# Antibody replacements against a KTSC domain-containing protein

The target is a KTSC domain-containing protein from Eubacteriales, possibly a single domain of it.

Target sequence: MNRQPVNSEKIKSVGYDIDARILEVELSSDLVYQYTDVPDLVYQGLLYSPVKDNYYESMFENGPYKRIRIQ

Starting antibody Fv, numbered sequentially along each chain: VH: EVQLVESGGGVVQPGRSLRLSCAASGFTFSDHIMHWVRQAPGKGPEWVAVIMPDLGLSHSADSVKGRFTISRDNSFNTLYLQMNSLGPEDTAVYYCARQPLPDRNPDDDETSDFWGQGTLVTVSS VL: QSVLTQPPSVSGAPGQRVTISCTGSSSNIGAGGAVHWYQQLPGRAPKLLIFDNKRRPSGVPDRFSGSKSGTSASLAITGLQTEDEAYYYCQSEDKSLKAYVFGGGTKVTVL

Modelled complex:
Amino acid sequence: MNRQPVNSEKIKSVGYDIDARILEVELSSDLVYQYTDVPDLVYQGLLYSPVKDNYYESMFENGPYKRIRIQ
Amino acid sequence: EVQLVESGGGVVQPGRSLRLSCAASGFTFSDHIMHWVRQAPGKGPEWVAVIMPDLGLSHSADSVKGRFTISRDNSFNTLYLQMNSLGPEDTAVYYCARQPLPDRNPDDDETSDFWGQGTLVTVSS
Amino acid sequence: QSVLTQPPSVSGAPGQRVTISCTGSSSNIGAGGAVHWYQQLPGRAPKLLIFDNKRRPSGVPDRFSGSKSGTSASLAITGLQTEDEAYYYCQSEDKSLKAYVFGGGTKVTVL
């Protein structure tokens, strides 16, 4: 999946497949996760939040979306 | 039409509390990131707090952390700011604002910002 | 003191071009933080003028344009009109402060 860099200490880059509703997150630790059934509005919230690390922690690390480690 | 109407401002003594409300209409309120932004007389805007859609996840500026709490009630399309331990430095016009979203279609009304008219809070002895 | 630095004022005659600088740091604009510009008319709330560095919302004339380079951004107004007399604010995100940050504002005066 193509990813774009983001302004964050925890997150290196993010990508989103709008048709599959899959969010892909590359962390600064180089771990890569995919999250399923992620609405486009939630992805947009991560991309443009001024507090991306807090958003990611709440919505994805501690949130309702299923996670798959792919790297 | 999109409308944001703030209320609850007034003159209060230092150390007191106020609760601001922002009534939203004309858009799907529950889908939007919402902010409180304040502007002291003669100064530029200062961001106060943000609240995310649905789960109510929020974050506040360090200058108000622990004193101010942003919240929302999606059933009544209303945004709130609970302001405790007010000081003179909190004197400002407080705006309710809808965040512009990343624009997949720049002509879409759902991607534009919107600000209310503001409500004045004066903290004075 | 504002996190983003703007000149306090600029001026121009009708029809001229003016530019407003917005200087940030490596924790905001320099880290890839998007820059937004707001116009504030006297007695009014700020209104978004430029979104995501250079994009114009519907209804904003093409004589307003934005750019970003390094740790700085710039707003240009060409064909200056009397209705453009206002305060202009830049805004970005700062990853160290975990906050939206604004410039202190620039008053544009139309001579």

Every structure and outcome here reflects how a predictive model sees the interface, and none has been measured in a laboratory.

## Heavy L101K / light K95G

Heavy L101K with light K95G is predicted to be neutral against the starting design, which remains the reference. In CDR-H3, Leu101 rests against target Leu41, whereas lysine only grazes target Gln44. In CDR-L3, Lys95 lies against target Asn7, while glycine just brushes Asn7 and Pro50. Heavy Pro53 takes over from heavy Asp31 beside Leu41, which may offset the losses.

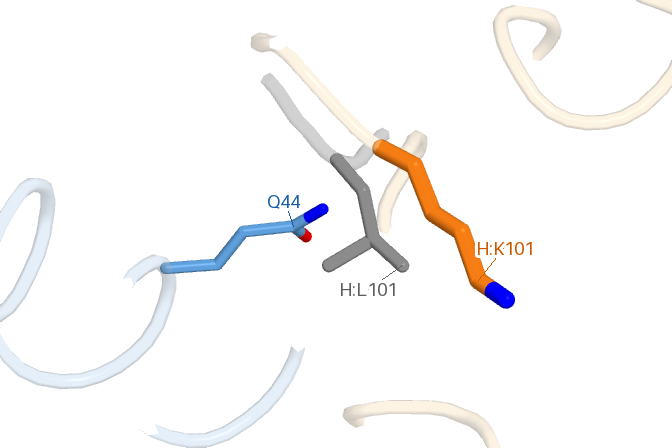
Heavy L101K beside target Gln44, with the old binder laid onto the new pose; close-ups show old side chains in gray, new ones in orange and target residues in blue. Only one of the repeated predictions is pictured each time, with dashes for its possible hydrogen bonds; a bond that most other predictions lack is treated as absent in the text.

## Light A99F

With light A99F, predicted affinity decreases, and the replacement is dropped. Ala99 of CDR-L3 makes only glancing contact with Pro50 in a target loop. The phenylalanine mutant cannot be placed reliably on the target, so it is only an inference that the ring needs more room than this spot offers.

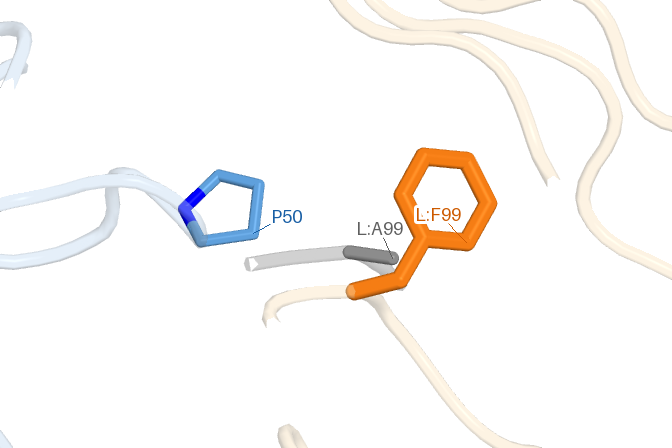
Light A99F next to target Pro50.

## Light S27R/Y100F

Light S27R/Y100F ranks level with the reference, which stays. Serine and arginine at CDR-L1 position 27 both skim target Asn7. In CDR-L3, phenylalanine covers target Pro50 as tyrosine does, suggesting that the hydroxyl is dispensable. Heavy Pro53 gains contact with target Leu41, while heavy Leu101 leaves it and heavy Pro102 leaves target Gln44.

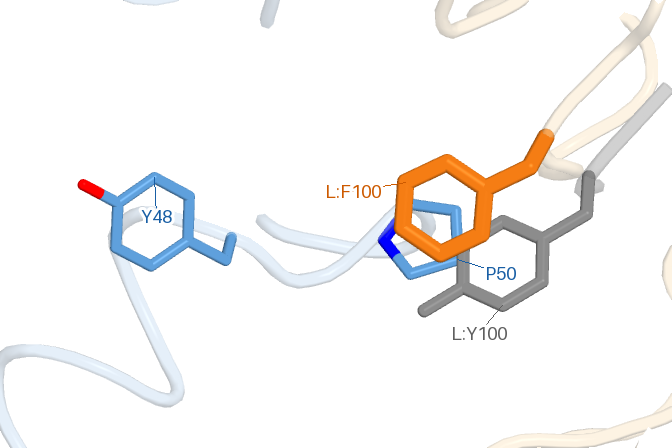
Light Y100F with target Tyr48 and Pro50.

## Light S27G

The calculation is indifferent to light S27G, and serine is kept. Glycine retains the same faint contact with target Asn7, so the side chain here seems to contribute little. Elsewhere, heavy Leu57 loses contact with target Met59 at no evident cost.

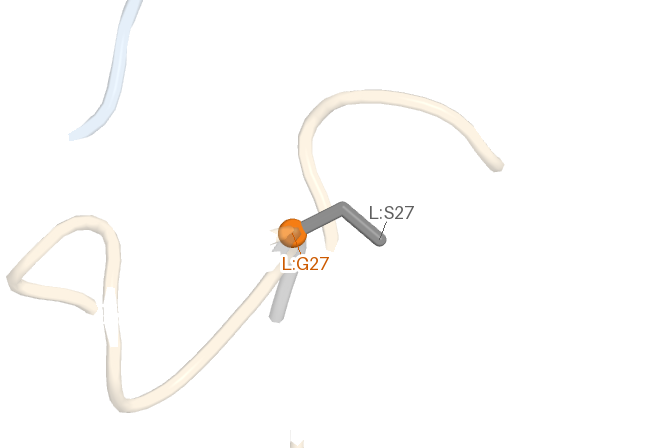
Light S27G, with no target residue close enough to draw.

## Light K95S

Predicted affinity holds steady with light K95S, which is not adopted. Serine stays against target Asn7, as lysine does, and adds a hydrogen bond to it. A hydroxyl suits the asparagine amide, but such a bond may merely substitute for one made with water.

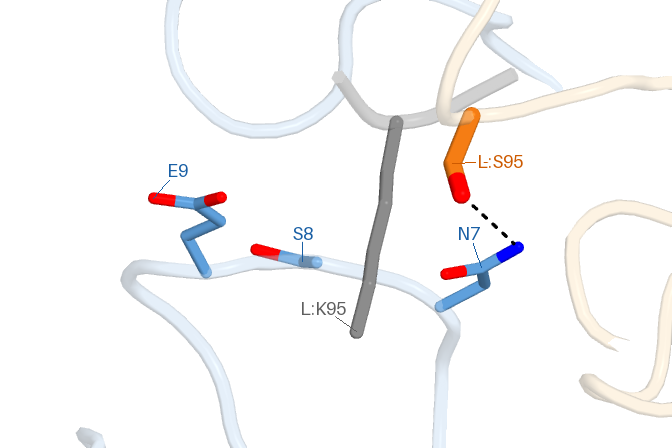
Light K95S with target Asn7, Ser8 and Glu9.

## Light Y100M

Light Y100M leaves the modelled interface about as good as before, and the reference stands. Methionine, like tyrosine, lies against target Pro50, so a nonpolar surface appears sufficient without a ring. Heavy Ile33 and His35 now reach target Gly45 and Pro50, respectively, and heavy Asp103 hydrogen-bonds to target Tyr48. Heavy Pro102 parts from target Gln44.

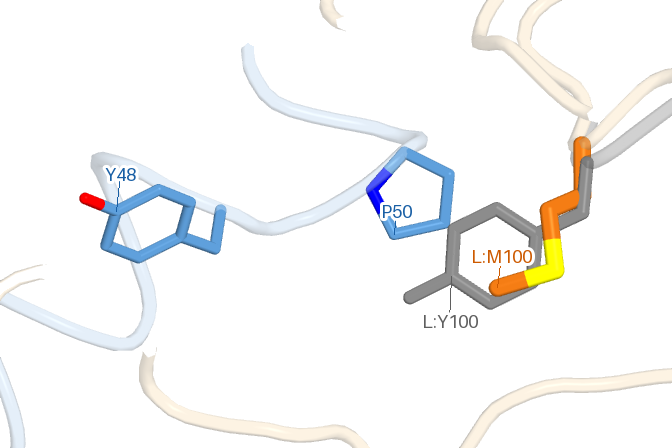
Light Y100M with target Tyr48 and Pro50.

## Heavy L101R / light Y100P

The pair heavy L101R and light Y100P is disfavored by the calculation and discarded. The original residues cover target Leu41 and Pro50, respectively, but the mutant has no dependable binding geometry. Since lysine is tolerated at heavy 101, proline is the likelier culprit: it is short and may distort CDR-L3. Neither replacement is tested alone, however.

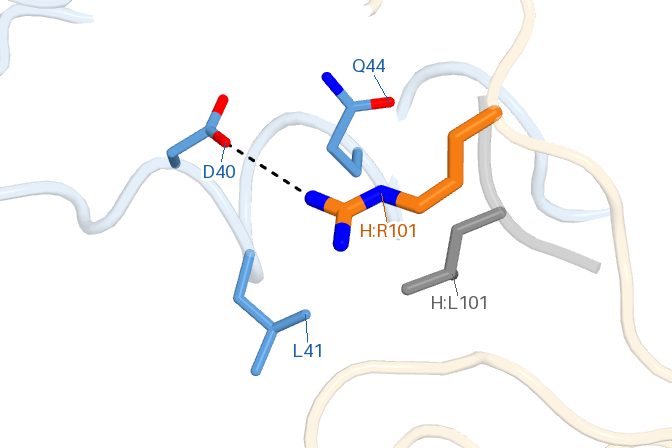
Heavy L101R with target Asp40, Leu41 and Gln44.

## Light A31G

Light A31G is predicted to be beneficial and becomes the reference. Ala31 of CDR-L1 grazes target Asn7; glycine grazes both Val6 and Asn7, while heavy Leu101 loses contact with target Leu41. These changes do not explain the gain. Removing the methyl group may help CDR-L1 settle against the target's N-terminal loop.

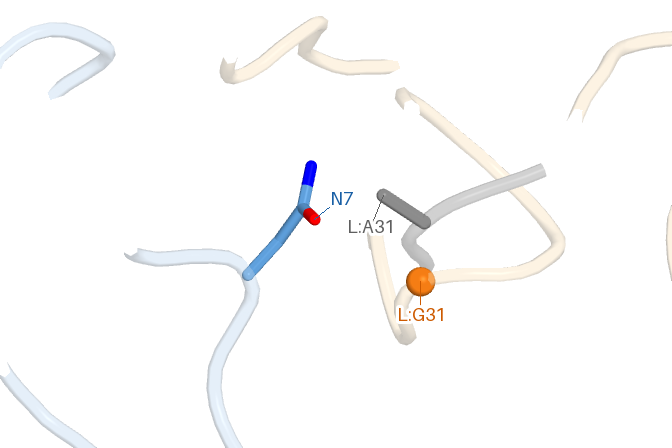
Light A31G beside target Asn7.

## Heavy M52R / light G31V

Combining heavy M52R with light G31V makes the modelled interface deteriorate sharply, so neither is kept. In the reference, CDR-H2 Met52 sits against target Ser49 and Tyr55, and light Gly31 skims target Val6 and Asn7. The mutant's placement is too uncertain to interpret. Arginine could bury a charge, and branched valine could crowd a position where glycine outranks alanine; either or both may be responsible.

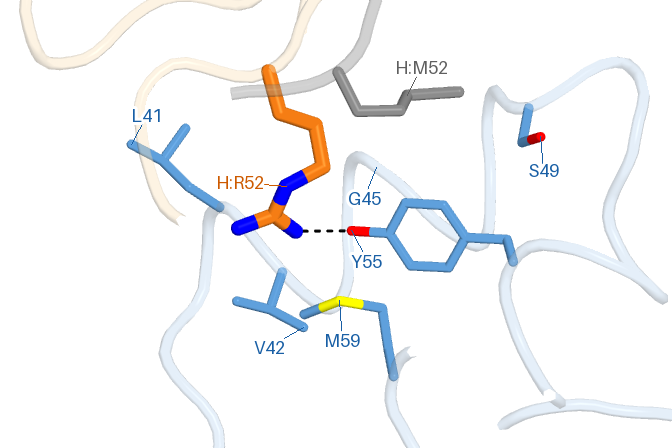
Heavy M52R with target Leu41, Val42, Gly45, Ser49, Tyr55 and Met59.

## Light S27R/E93R

Light S27R/E93R ranks far worse, leaving the reference in place. There, both positions form backbone hydrogen bonds with target Asn7. Glu93 of CDR-L3 also leans on Asn7 and makes a salt bridge with target Lys52. No trustworthy complex emerges for the mutant. S27R is tolerated in an earlier pairing, so suspicion falls on E93R, which would set two positive charges against each other.

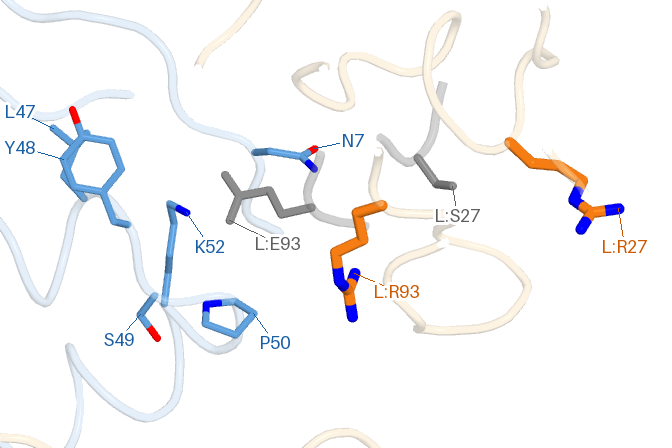
Light S27R/E93R laid onto the earlier design's pose, with target Asn7, Leu47, Tyr48, Ser49, Pro50 and Lys52.

## Heavy R104G

Heavy R104G is predicted to be neutral and is not retained. Arg104 of CDR-H3 lies against target Ile18 and Asp40, forming a salt bridge with the latter; glycine makes no lasting contact. Light Ala34 meanwhile reaches target Tyr48. That may compensate, or the salt bridge may be worth little because water competes for both charges.

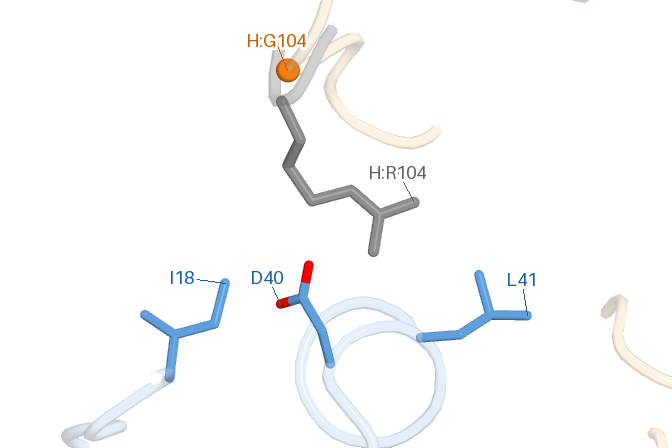
Heavy R104G with target Ile18, Asp40 and Leu41.

## Light S27V

With light S27V, the ranking is essentially unchanged, and so is the reference. Valine preserves serine's backbone hydrogen bond to target Asn7. A main-chain contact makes few demands on the side chain, consistent with glycine and arginine also being tolerated here.

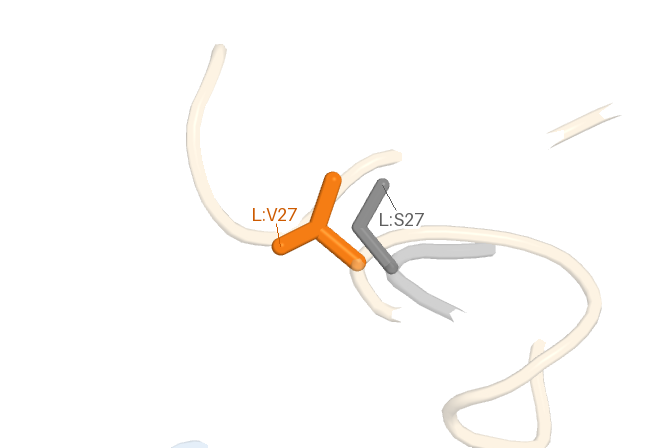
Light S27V, with no target residue near enough to show.

## Light G32A

Predicted affinity increases with light G32A, which joins A31G in the reference. Gly32 of CDR-L1 only brushes target Asn7, whereas alanine nestles against target Pro5 and Val6. Its methyl group plausibly supplies the nonpolar surface these residues need. Heavy Met52 also gains contact with target Gly45.

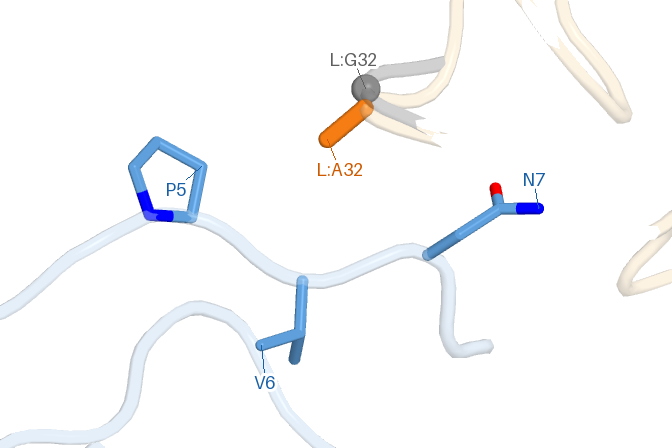
Light G32A with target Pro5, Val6 and Asn7.

## Heavy P53G / light A32Y

The calculation shows no preference between the reference and heavy P53G with light A32Y, so the pair is set aside. Pro53 of CDR-H2 rests on target Leu41, which glycine scarcely reaches. Tyrosine at light 32 meets target Pro5 and Val6, just as alanine does. The position evidently has room for a ring, though a gain there could be masked by the loss of proline.

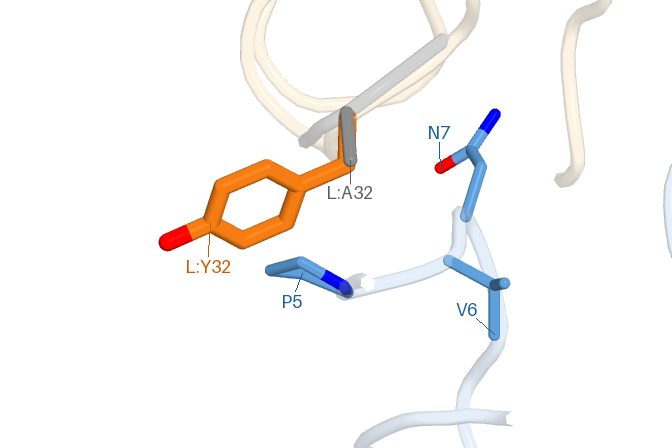
Light A32Y with target Pro5, Val6 and Asn7.

## Heavy D54P / light F51M

Heavy D54P with light F51M is favored by the calculation, and both enter the reference. Asp54 of CDR-H2 hydrogen-bonds to target Tyr55 and touches Met59. Proline gives up that bond but contacts target Val42 and Met59, nonpolar helix residues that probably suit it better than a carboxylate.

At light framework position 51, methionine takes phenylalanine's place against target Tyr48, and neighboring light Asp52 gains a hydrogen bond to that tyrosine. Heavy Met52 loses contact with target Gly45. The benefit cannot be assigned to either replacement alone.

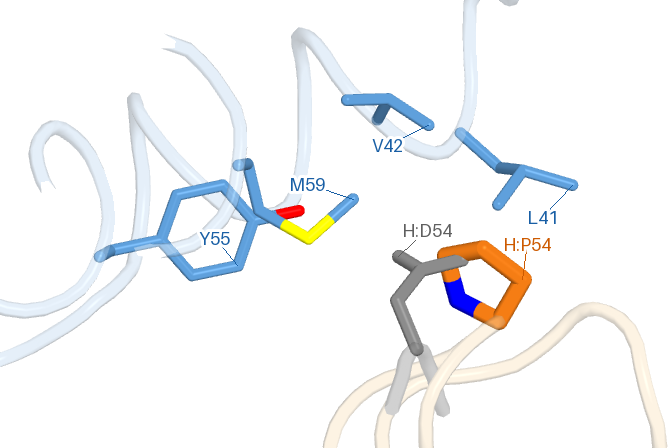
Heavy D54P with target Leu41, Val42, Tyr55 and Met59.

## Heavy M52L/D103L

The modelled interface improves with heavy M52L/D103L, making this mutant the reference. Leu52 keeps methionine's contacts with target Ser49 and Tyr55. In CDR-H3, Asp103 has no persistent partner, whereas leucine lies against target Tyr43 and Gln44 and forms a backbone hydrogen bond with Gln44.

Heavy Pro53 adds a backbone hydrogen bond to target Tyr55, while heavy Leu101 leaves target Tyr48. Trading an unpaired charge for nonpolar contact is an appealing explanation, but the two replacements are not separated.

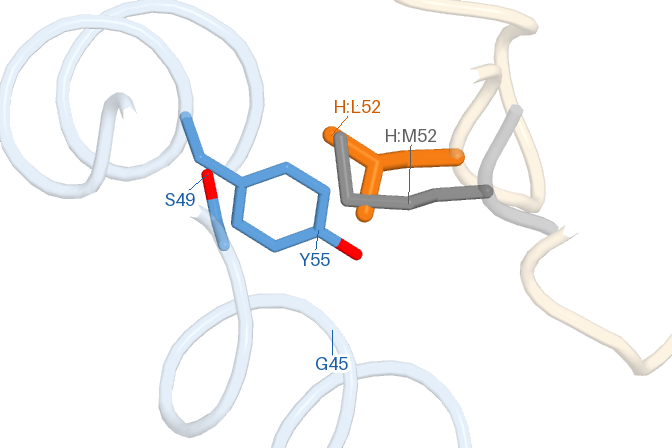
Heavy M52L with target Gly45, Ser49 and Tyr55.

## The resulting antibody

The best design carries heavy M52L/D54P/D103L and light A31G/G32A/F51M. It ranks far better than the start, and its interface is predicted with confidence.

Final sequence: VH: EVQLVESGGGVVQPGRSLRLSCAASGFTFSDHIMHWVRQAPGKGPEWVAVILPPLGLSHSADSVKGRFTISRDNSFNTLYLQMNSLGPEDTAVYYCARQPLPLRNPDDDETSDFWGQGTLVTVSS VL: QSVLTQPPSVSGAPGQRVTISCTGSSSNIGGAGAVHWYQQLPGRAPKLLIMDNKRRPSGVPDRFSGSKSGTSASLAITGLQTEDEAYYYCQSEDKSLKAYVFGGGTKVTVL

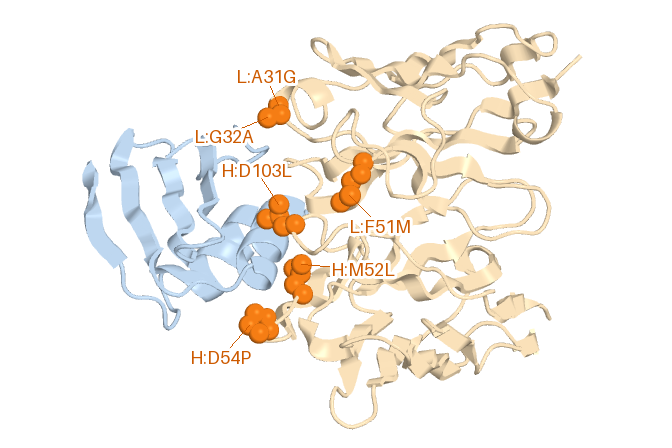
The whole final complex, with the target in pale blue, the binder in pale orange and side chains that differ from the start as orange spheres.

## What the predictions favor against this target

The predictions favor nonpolar heavy-chain residues along the target's helices. Leu52, Pro53 and Pro54 of CDR-H2 together cover target Leu41, Val42, Tyr55 and Met59, while Leu103 of CDR-H3 meets target Tyr43 and Gln44. The leucines and Pro54 come from paired replacements, so their individual worth is uncertain. Target Tyr48 is shared between CDR-H3 and light Met51 and Asp52.

On the light chain, the clearest preferences lie beside the target's N-terminal loop: glycine at 31, and at 32 a side chain that reaches target Pro5 and Val6, for which alanine suffices. Position 100 accepts tyrosine, phenylalanine or methionine against target Pro50. An acidic residue at 93, facing target Lys52, appears worth keeping. Light 27 and 95 and heavy 104 tolerate change without predicted gain.

The calculation disfavors phenylalanine at light 99. With less certainty, since each comes from a double mutant, it also argues against arginine at light 93 or heavy 52, valine at light 31, and light Pro100 paired with heavy Arg101.